The target is a putative pre-16S rRNA nuclease from Burkholderia mallei.

Target sequence: MSAALSRDATLLAFDYGEKRIGVAVGNLLTRTARALVIVRNLNREHRFKAVGELIAEWKPDALVVGLPLHPDGAPHEMTQRAMRFGNQLNGRFNLPVSWVDERYSSVEARAGLRARGDAADRVDAEAARVILQQYLDGLPDHHEFN

Starting antibody Fv, with heavy (HC) and light (LC) chains each numbered sequentially: VH: QVQLQESGPGLVKPSETLSLTCTVSGFSLSDNGLHWVRQAPGKGLEWLGVIYGRGRAFYNTPFTSRLTISVDTSKNQFSLKLSSVTAADTAVYYCARMEEGIVDHWGQGTLVTVSS VL: EIVLTQSPDFQSVTPKEKVTITCRASQSVLMILHWYQQKPDQSPKLLIKHASDLVSGIPSRFSGSGSGTDFTLTINSLEAEDAATYYCQQGVQLPYTFGQGTKLEIK

A model of the two together, with the target as the first chain:
Amino acid sequence: MSAALSRDATLLAFDYGEKRIGVAVGNLLTRTARALVIVRNLNREHRFKAVGELIAEWKPDALVVGLPLHPDGAPHEMTQRAMRFGNQLNGRFNLPVSWVDERYSSVEARAGLRARGDAADRVDAEAARVILQQYLDGLPDHHEFN
Amino acid sequence: QVQLQESGPGLVKPSETLSLTCTVSGFSLSDNGLHWVRQAPGKGLEWLGVIYGRGRAFYNTPFTSRLTISVDTSKNQFSLKLSSVTAADTAVYYCARMEEGIVDHWGQGTLVTVSS
Amino acid sequence: EIVLTQSPDFQSVTPKEKVTITCRASQSVLMILHWYQQKPDQSPKLLIKHASDLVSGIPSRFSGSGSGTDFTLTINSLEAEDAATYYCQQGVQLPYTFGQGTKLEIK
Repeated sequence: MSAALSRDATLLAFDYGEKRIGVAVGNLLTRTARALVIVRNLNREHRFKAVGELIAEWKPDALVVGLPLHPDGAPHEMTQRAMRFGNQLNGRFNLPVSWVDERYSSVEARAGLRARGDAADRVDAEAARVILQQYLDGLPDHHEFN
Repeated sequence: QVQLQESGPGLVKPSETLSLTCTVSGFSLSDNGLHWVRQAPGKGLEWLGVIYGRGRAFYNTPFTSRLTISVDTSKNQFSLKLSSVTAADTAVYYCARMEEGIVDHWGQGTLVTVSS
Repeated sequence: EIVLTQSPDFQSVTPKEKVTITCRASQSVLMILHWYQQKPDQSPKLLIKHASDLVSGIPSRFSGSGSGTDFTLTINSLEAEDAATYYCQQGVQLPYTFGQGTKLEIK
């Protein structure tokens, strides 16, 4: 029987794109995220098989999906596709999905890669890390671990 | 058509366990979670938790030590048990179907009163 | 937990008037905010999903707007049947939360 997320819950986060899906992993104990991998978004069967393998390997307790919006907060074409992807994750894997504002995560990801000198082709996985870190930073402080 | 019907005792004594059943029809238990929401008299709505057809459940933080939600797929039934109740647990209890974080179907609700 | 605060708690209104109800979130809920109507002794009923999407079968006098933290439900020409309590709800993350409600009564 499941309860609320444990102190050391594992999270996977996704930056859904038409061609690639960035993936990051994080943990409630450390409150830190790291870029993990890119999944090619070839077709429905391929993407959910690949995501299913990641879920089987990492055994996350919850999932996080970025929601792309125009800078003014208006939906754009990818908004509905990202929402559909997250709803399918919930239904297929029976894990709760949280949504995070993606409007600035690609800019932050590129800035971070340029500062470290990393190749630009890692932007999608780094964007997923930024998304997950944003989620973790918004959680209540658990300094009361007694 | 989607139908949700709560049932159970309307009166529960303090310190005992509140036990409710939701009987469902018209939607797939394997693809959708069933949610419980309550409303104290004259008060607002409070989400309690969700269970999926394979038995995985998630609870609102204040209830994690007292609340158990379970499913019996052979009977199309979901159950709620809330232990160690007090007068603060007096409420109308709803079972609900949610899709995409939206409640699209509510049961009719059942009032449970916690009183000596 | 994301707290949703509605305003006003209560409003006495005249038929045909425009009514505005607000919902403010303690952190961004993007556009993943939904509105419900609950009449006395009834279950809640979904009115608007995703801040502004009117549900099929709901009268066009209802509309919603907003994103992020500030949202509005508007009834453009109030009818007697609209006397009810209205709730906002965020679906962005667990635990799902509701506003405390806004009760509308007809003068």

Every structure and binding outcome here is computed rather than measured.

## Variant 1: LC position 30

We begin with L to I at LC position 30, which strengthens the predicted association relative to the starting design. In CDR-L1, leucine rests against the target's L67, W99 and D101. Isoleucine keeps all three and also reaches L69, so its shape may suit this largely hydrophobic patch better. Elsewhere, HC Y52 stops packing against target N90 but keeps its hydrogen bond there. This variant becomes the parent, the best design so far, on which we build.

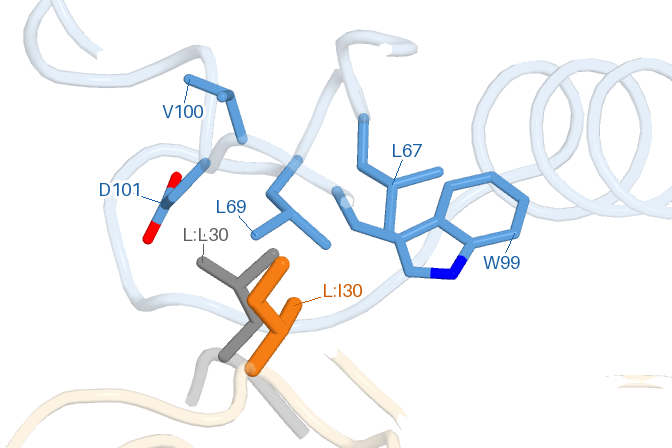
L to I at LC position 30, with the old side chain gray, the new one orange, and target L67, L69, W99, V100 and D101 blue. Dashes in these pictures mark polar contacts in a single prediction; the discussion ignores those that don't recur across predictions.

## Variant 2: HC position 52

It seems that Y to F at HC position 52 is unfavorable to predicted binding. This CDR-H2 tyrosine lies against target N94 and hydrogen-bonds to N90. Phenylalanine keeps the first contact but, lacking a hydroxyl, loses the second. That is the likely cost, though the bond from HC E100 to target N87 also goes. We keep the parent.

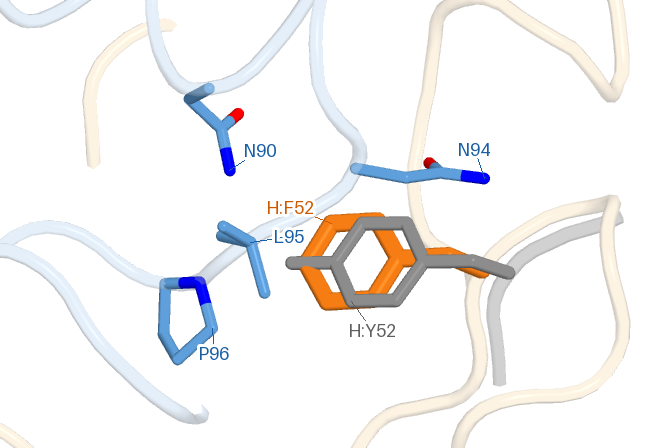
Y to F at HC position 52, beside target N90, N94, L95 and P96.

## Variant 3: HC position 32

With N to H at HC position 32, the binder's hold is expected to stay about the same. The asparagine, in CDR-H1, only grazes target N94, and histidine finds no lasting partner, so there is probably little at stake. The parent stays.

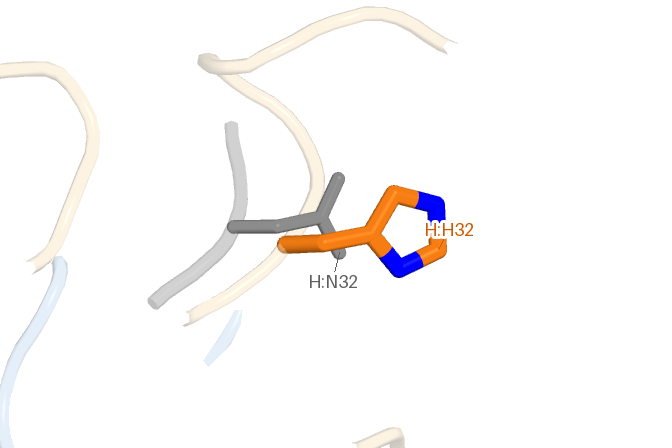
N to H at HC position 32, with no target residue near enough to draw.

## Variant 4: LC position 92

A quick look at V to Y at LC position 92: it seems to hurt predicted binding badly. This CDR-L3 valine sits against target W99, and their backbones share a hydrogen bond. With tyrosine, the complex cannot be placed reliably, so we have no new contacts to read. Perhaps the large ring does not fit where the backbones come so close. Valine stays.

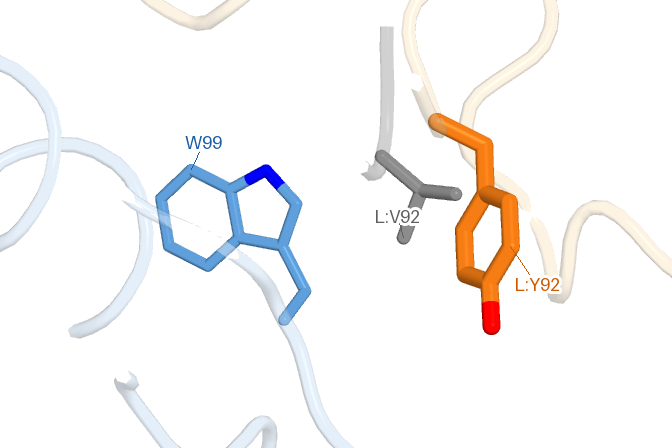
V to Y at LC position 92, beside target W99.

## Variant 5: LC positions 28, 31 and 92

Now take three LC substitutions: S to H at position 28, M to F at position 31 and V to L at position 92. For predicted binding, the set is roughly neutral.

In CDR-L1, histidine trades serine's faint touch on target D101 for a hydrogen bond to R103. Phenylalanine keeps methionine's contacts with target P75 and M83, adding L69 and T79. Leucine preserves both the packing and the backbone bond with target W99. However, LC I30 comes away from target L67, L69 and W99. Gains and losses may cancel, and none of the three substitutions is carried forward.

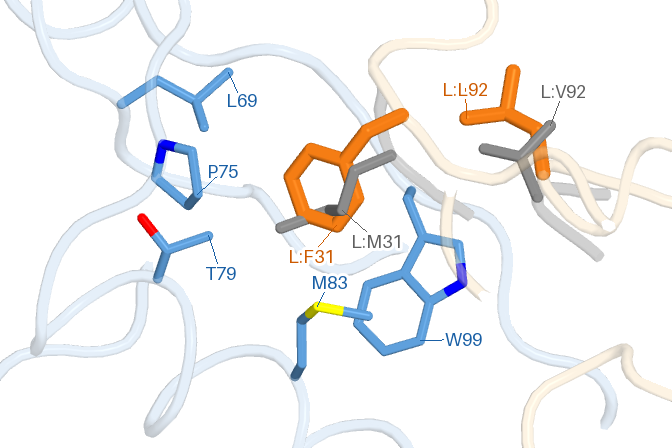
M to F at LC position 31 and V to L at LC position 92, with target L69, P75, T79, M83 and W99.

## Variant 6: HC position 54

Relative to the parent, R to W at HC position 54 leaves the computed association essentially unaltered. The CDR-H2 arginine just brushes target N94, and tryptophan settles on nothing. A big aromatic ring presumably offers little without a surface to cover. The parent is unchanged.

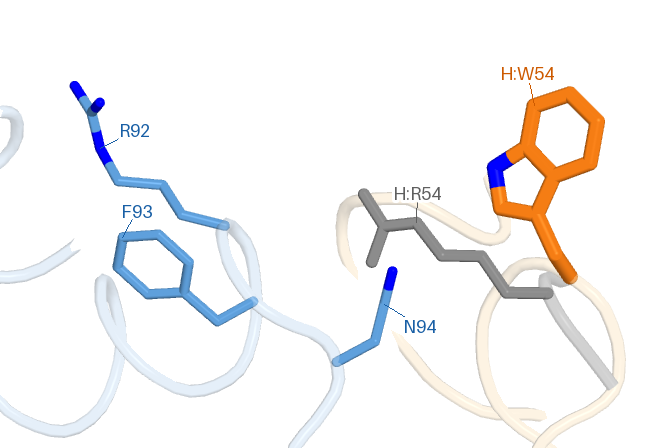
R to W at HC position 54, near target R92, F93 and N94.

## Variant 7: HC position 58

Placed in the parent, F to Y at HC position 58 appears favorable to predicted binding. Either ring, at this CDR-H2 site, lies against target L5 and P96, but tyrosine adds a hydrogen bond to the backbone of target D61. Nearby, HC R56 also comes to rest against that aspartate. The hydroxyl plausibly supplies a polar anchor without sacrificing any packing. This is our new parent.

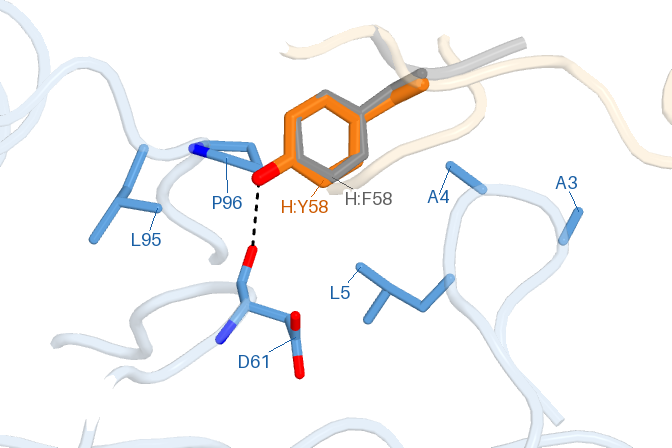
F to Y at HC position 58, among target A3, A4, L5, D61, L95 and P96.

## Variant 8: HC positions 32, 57 and 103

When the HC carries N to H at position 32, A to T at position 57 and V to I at position 103, its hold is predicted to loosen. Histidine now hydrogen-bonds through its backbone to target N94, which asparagine only skimmed. Threonine, in CDR-H2, gains a marginal touch on target A4, while position 103, in CDR-H3, has no stable contact before or after.

Meanwhile, HC R56 loses its bond to the backbone of target P60 and its packing against D61. That may outweigh the gains, but we cannot blame any one substitution. We set all three aside.

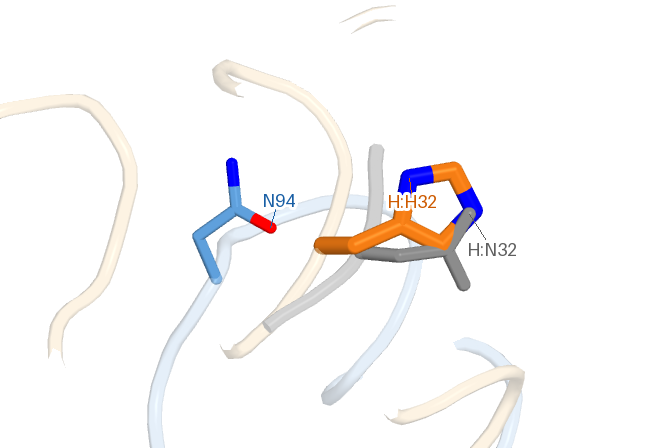
N to H at HC position 32, beside target N94.

## Variant 9: HC position 52

Back briefly to Y to F at HC position 52, now alongside HC Y58: it probably hurts predicted binding. Phenylalanine touches target N94 and picks up P96, and HC R54 gains hydrogen bonds nearby. Yet the bond to target N90 is missing again, and the additions may not make up for it. Tyrosine stays.

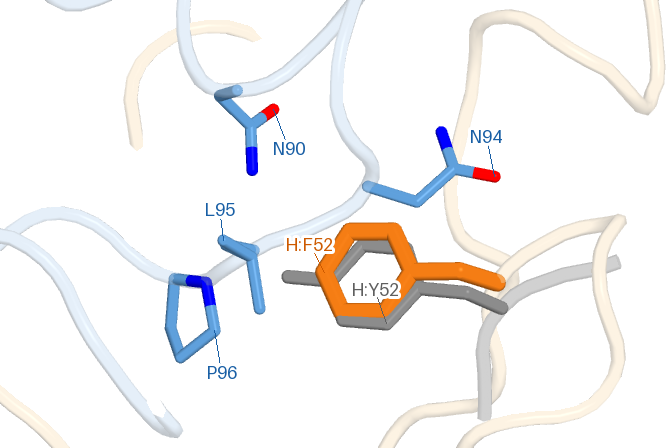
Y to F at HC position 52, with target N90, N94, L95 and P96.

## Variant 10: HC positions 32, 52 and 55

Here the HC takes N to H at position 32, Y to F at position 52 and G to N at position 55. For modelled binding, the combination is detrimental. Neither the histidine nor the new CDR-H2 asparagine engages the target steadily. Phenylalanine again meets target N94 and P96 without bonding to N90, and HC R56 loses its hydrogen bond to target P60 and its salt bridge with D61. Losses at either site could matter. We stay with the parent.

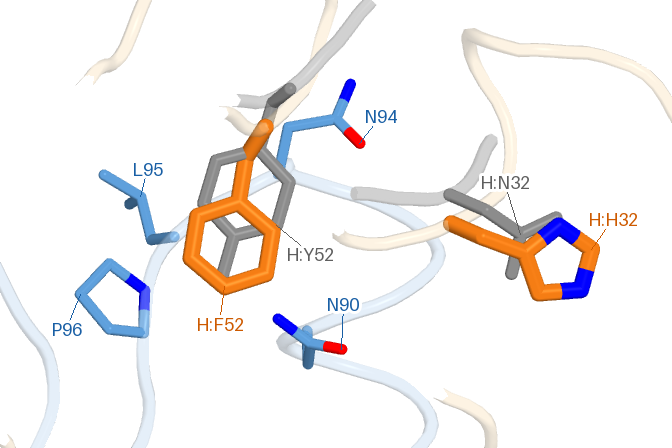
Y to F at HC position 52 and N to H at HC position 32, with target N90, N94, L95 and P96.

## Variant 11: HC position 52

Compared with the parent, Y to L at HC position 52 greatly weakens the predicted association. Leucine gives up both the hydrogen bond to target N90 and the contact with N94, leaning on L95 instead. Since phenylalanine keeps the N94 contact and costs less, we can infer that ring and hydroxyl each contribute. The leucine is not kept.

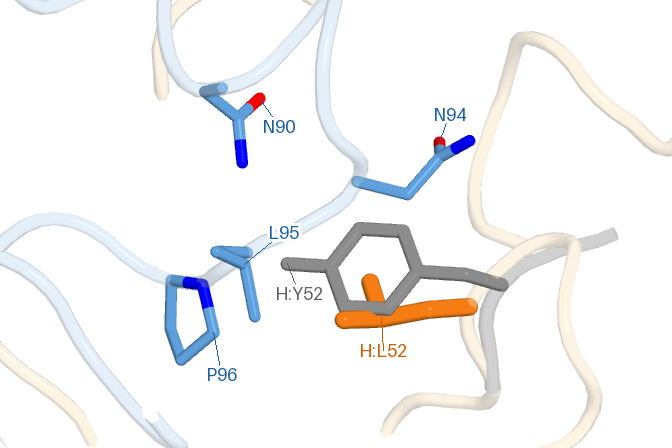
Y to L at HC position 52, near target N90, N94, L95 and P96.

## Variant 12: HC position 58

It seems that Y to V at HC position 58 is strongly unfavorable to computed binding. Valine still touches target L5 but loses P96 and the bond to the D61 backbone, presumably because it is short and has no hydroxyl. HC Y52 and HC R56 also lose their hydrogen bonds to target N90 and P60, respectively, which suggests that the ring helps seat the whole loop. The parent stands.

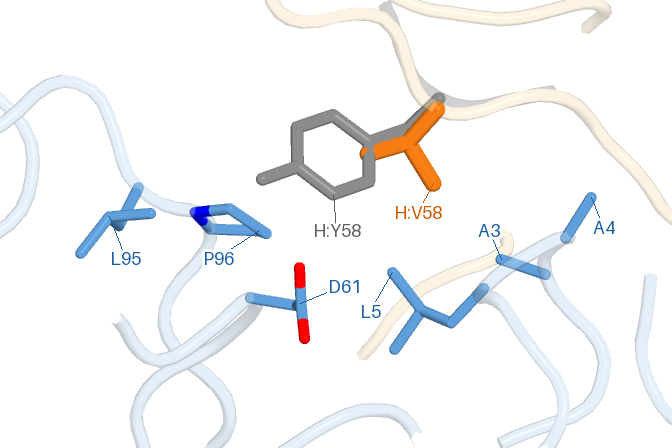
Y to V at HC position 58, among target A3, A4, L5, D61, L95 and P96.

## Variant 13: LC position 27

With Q to L at LC position 27, the binder's grip is expected to hold roughly steady. Polar or hydrophobic, this CDR-L1 side chain makes only glancing contact with target G138, so its chemistry seems to matter little. We retain glutamine.

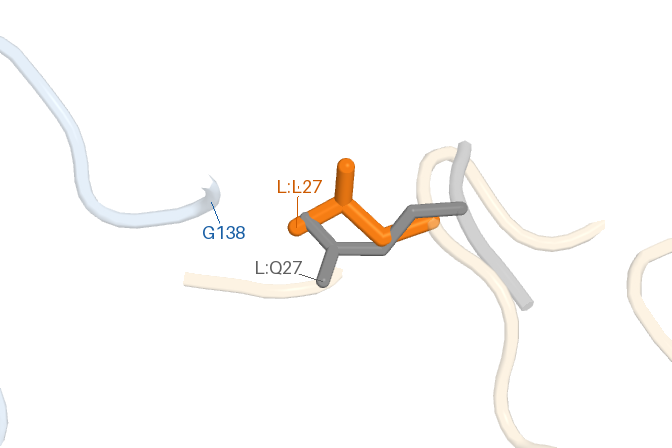
Q to L at LC position 27, near target G138.

## Variant 14: LC positions 31, 91 and 93

Consider M to L at position 31, G to N at position 91 and Q to R at position 93, all in the LC: together they seem to help predicted binding. In CDR-L1, leucine rests on target P75, where methionine rested on M83. In CDR-L3, asparagine keeps glycine's light touch on target W99 and adds one on V97. Arginine, like glutamine, skims target S98 and Y135, and now also G138.

Elsewhere, the backbone of HC G101 gains a hydrogen bond to target N90. These modest shifts do not clearly explain the result, and no substitution can take the credit alone. All three are carried forward.

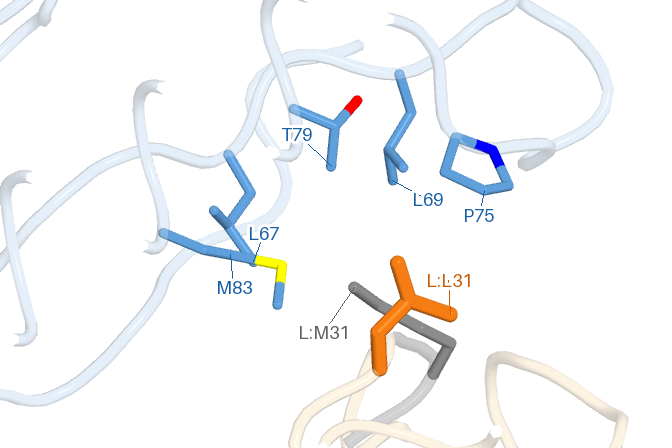
M to L at LC position 31, with target L67, L69, P75, T79 and M83.

## What this target wants

Variant 14 is the best overall, and is predicted to bind far better than the start, with a confidently modelled interface. It carries HC Y58 along with LC I30, L31, N91 and R93.

Its sequence: VH: QVQLQESGPGLVKPSETLSLTCTVSGFSLSDNGLHWVRQAPGKGLEWLGVIYGRGRAYYNTPFTSRLTISVDTSKNQFSLKLSSVTAADTAVYYCARMEEGIVDHWGQGTLVTVSS VL: EIVLTQSPDFQSVTPKEKVTITCRASQSVILILHWYQQKPDQSPKLLIKHASDLVSGIPSRFSGSGSGTDFTLTINSLEAEDAATYYCQQNVRLPYTFGQGTKLEIK

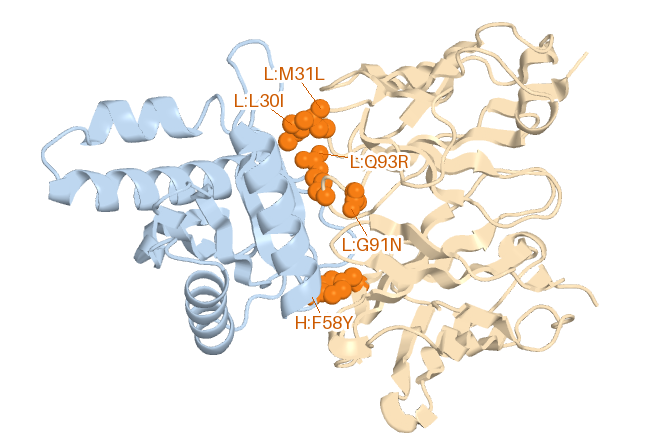
The whole final complex, with the target pale blue, the binder pale orange, and side chains that differ from the start as orange spheres.

On the HC, the predictions favor two tyrosines in CDR-H2, each combining packing with a hydrogen bond. HC Y52 lies on target N94 and bonds to N90, while HC Y58 covers target A4, L5 and P96 and bonds to the D61 backbone. Between them, HC R56 forms a salt bridge with target D61, though no variant tests that position directly.

On the LC, they favor aliphatic side chains around target L67 and W99. That means isoleucine over leucine at position 30, alongside the untested I32, and a modest side chain such as valine at position 92, where the backbones pair. LC L31, N91 and R93 are supported only as a group.

The predictions argue against dropping either tyrosine's hydroxyl, and more strongly against replacing either ring with an aliphatic side chain or putting tyrosine at LC position 92. At the fringe, the single substitutions at HC positions 32 and 54 and LC position 27 make little predicted difference.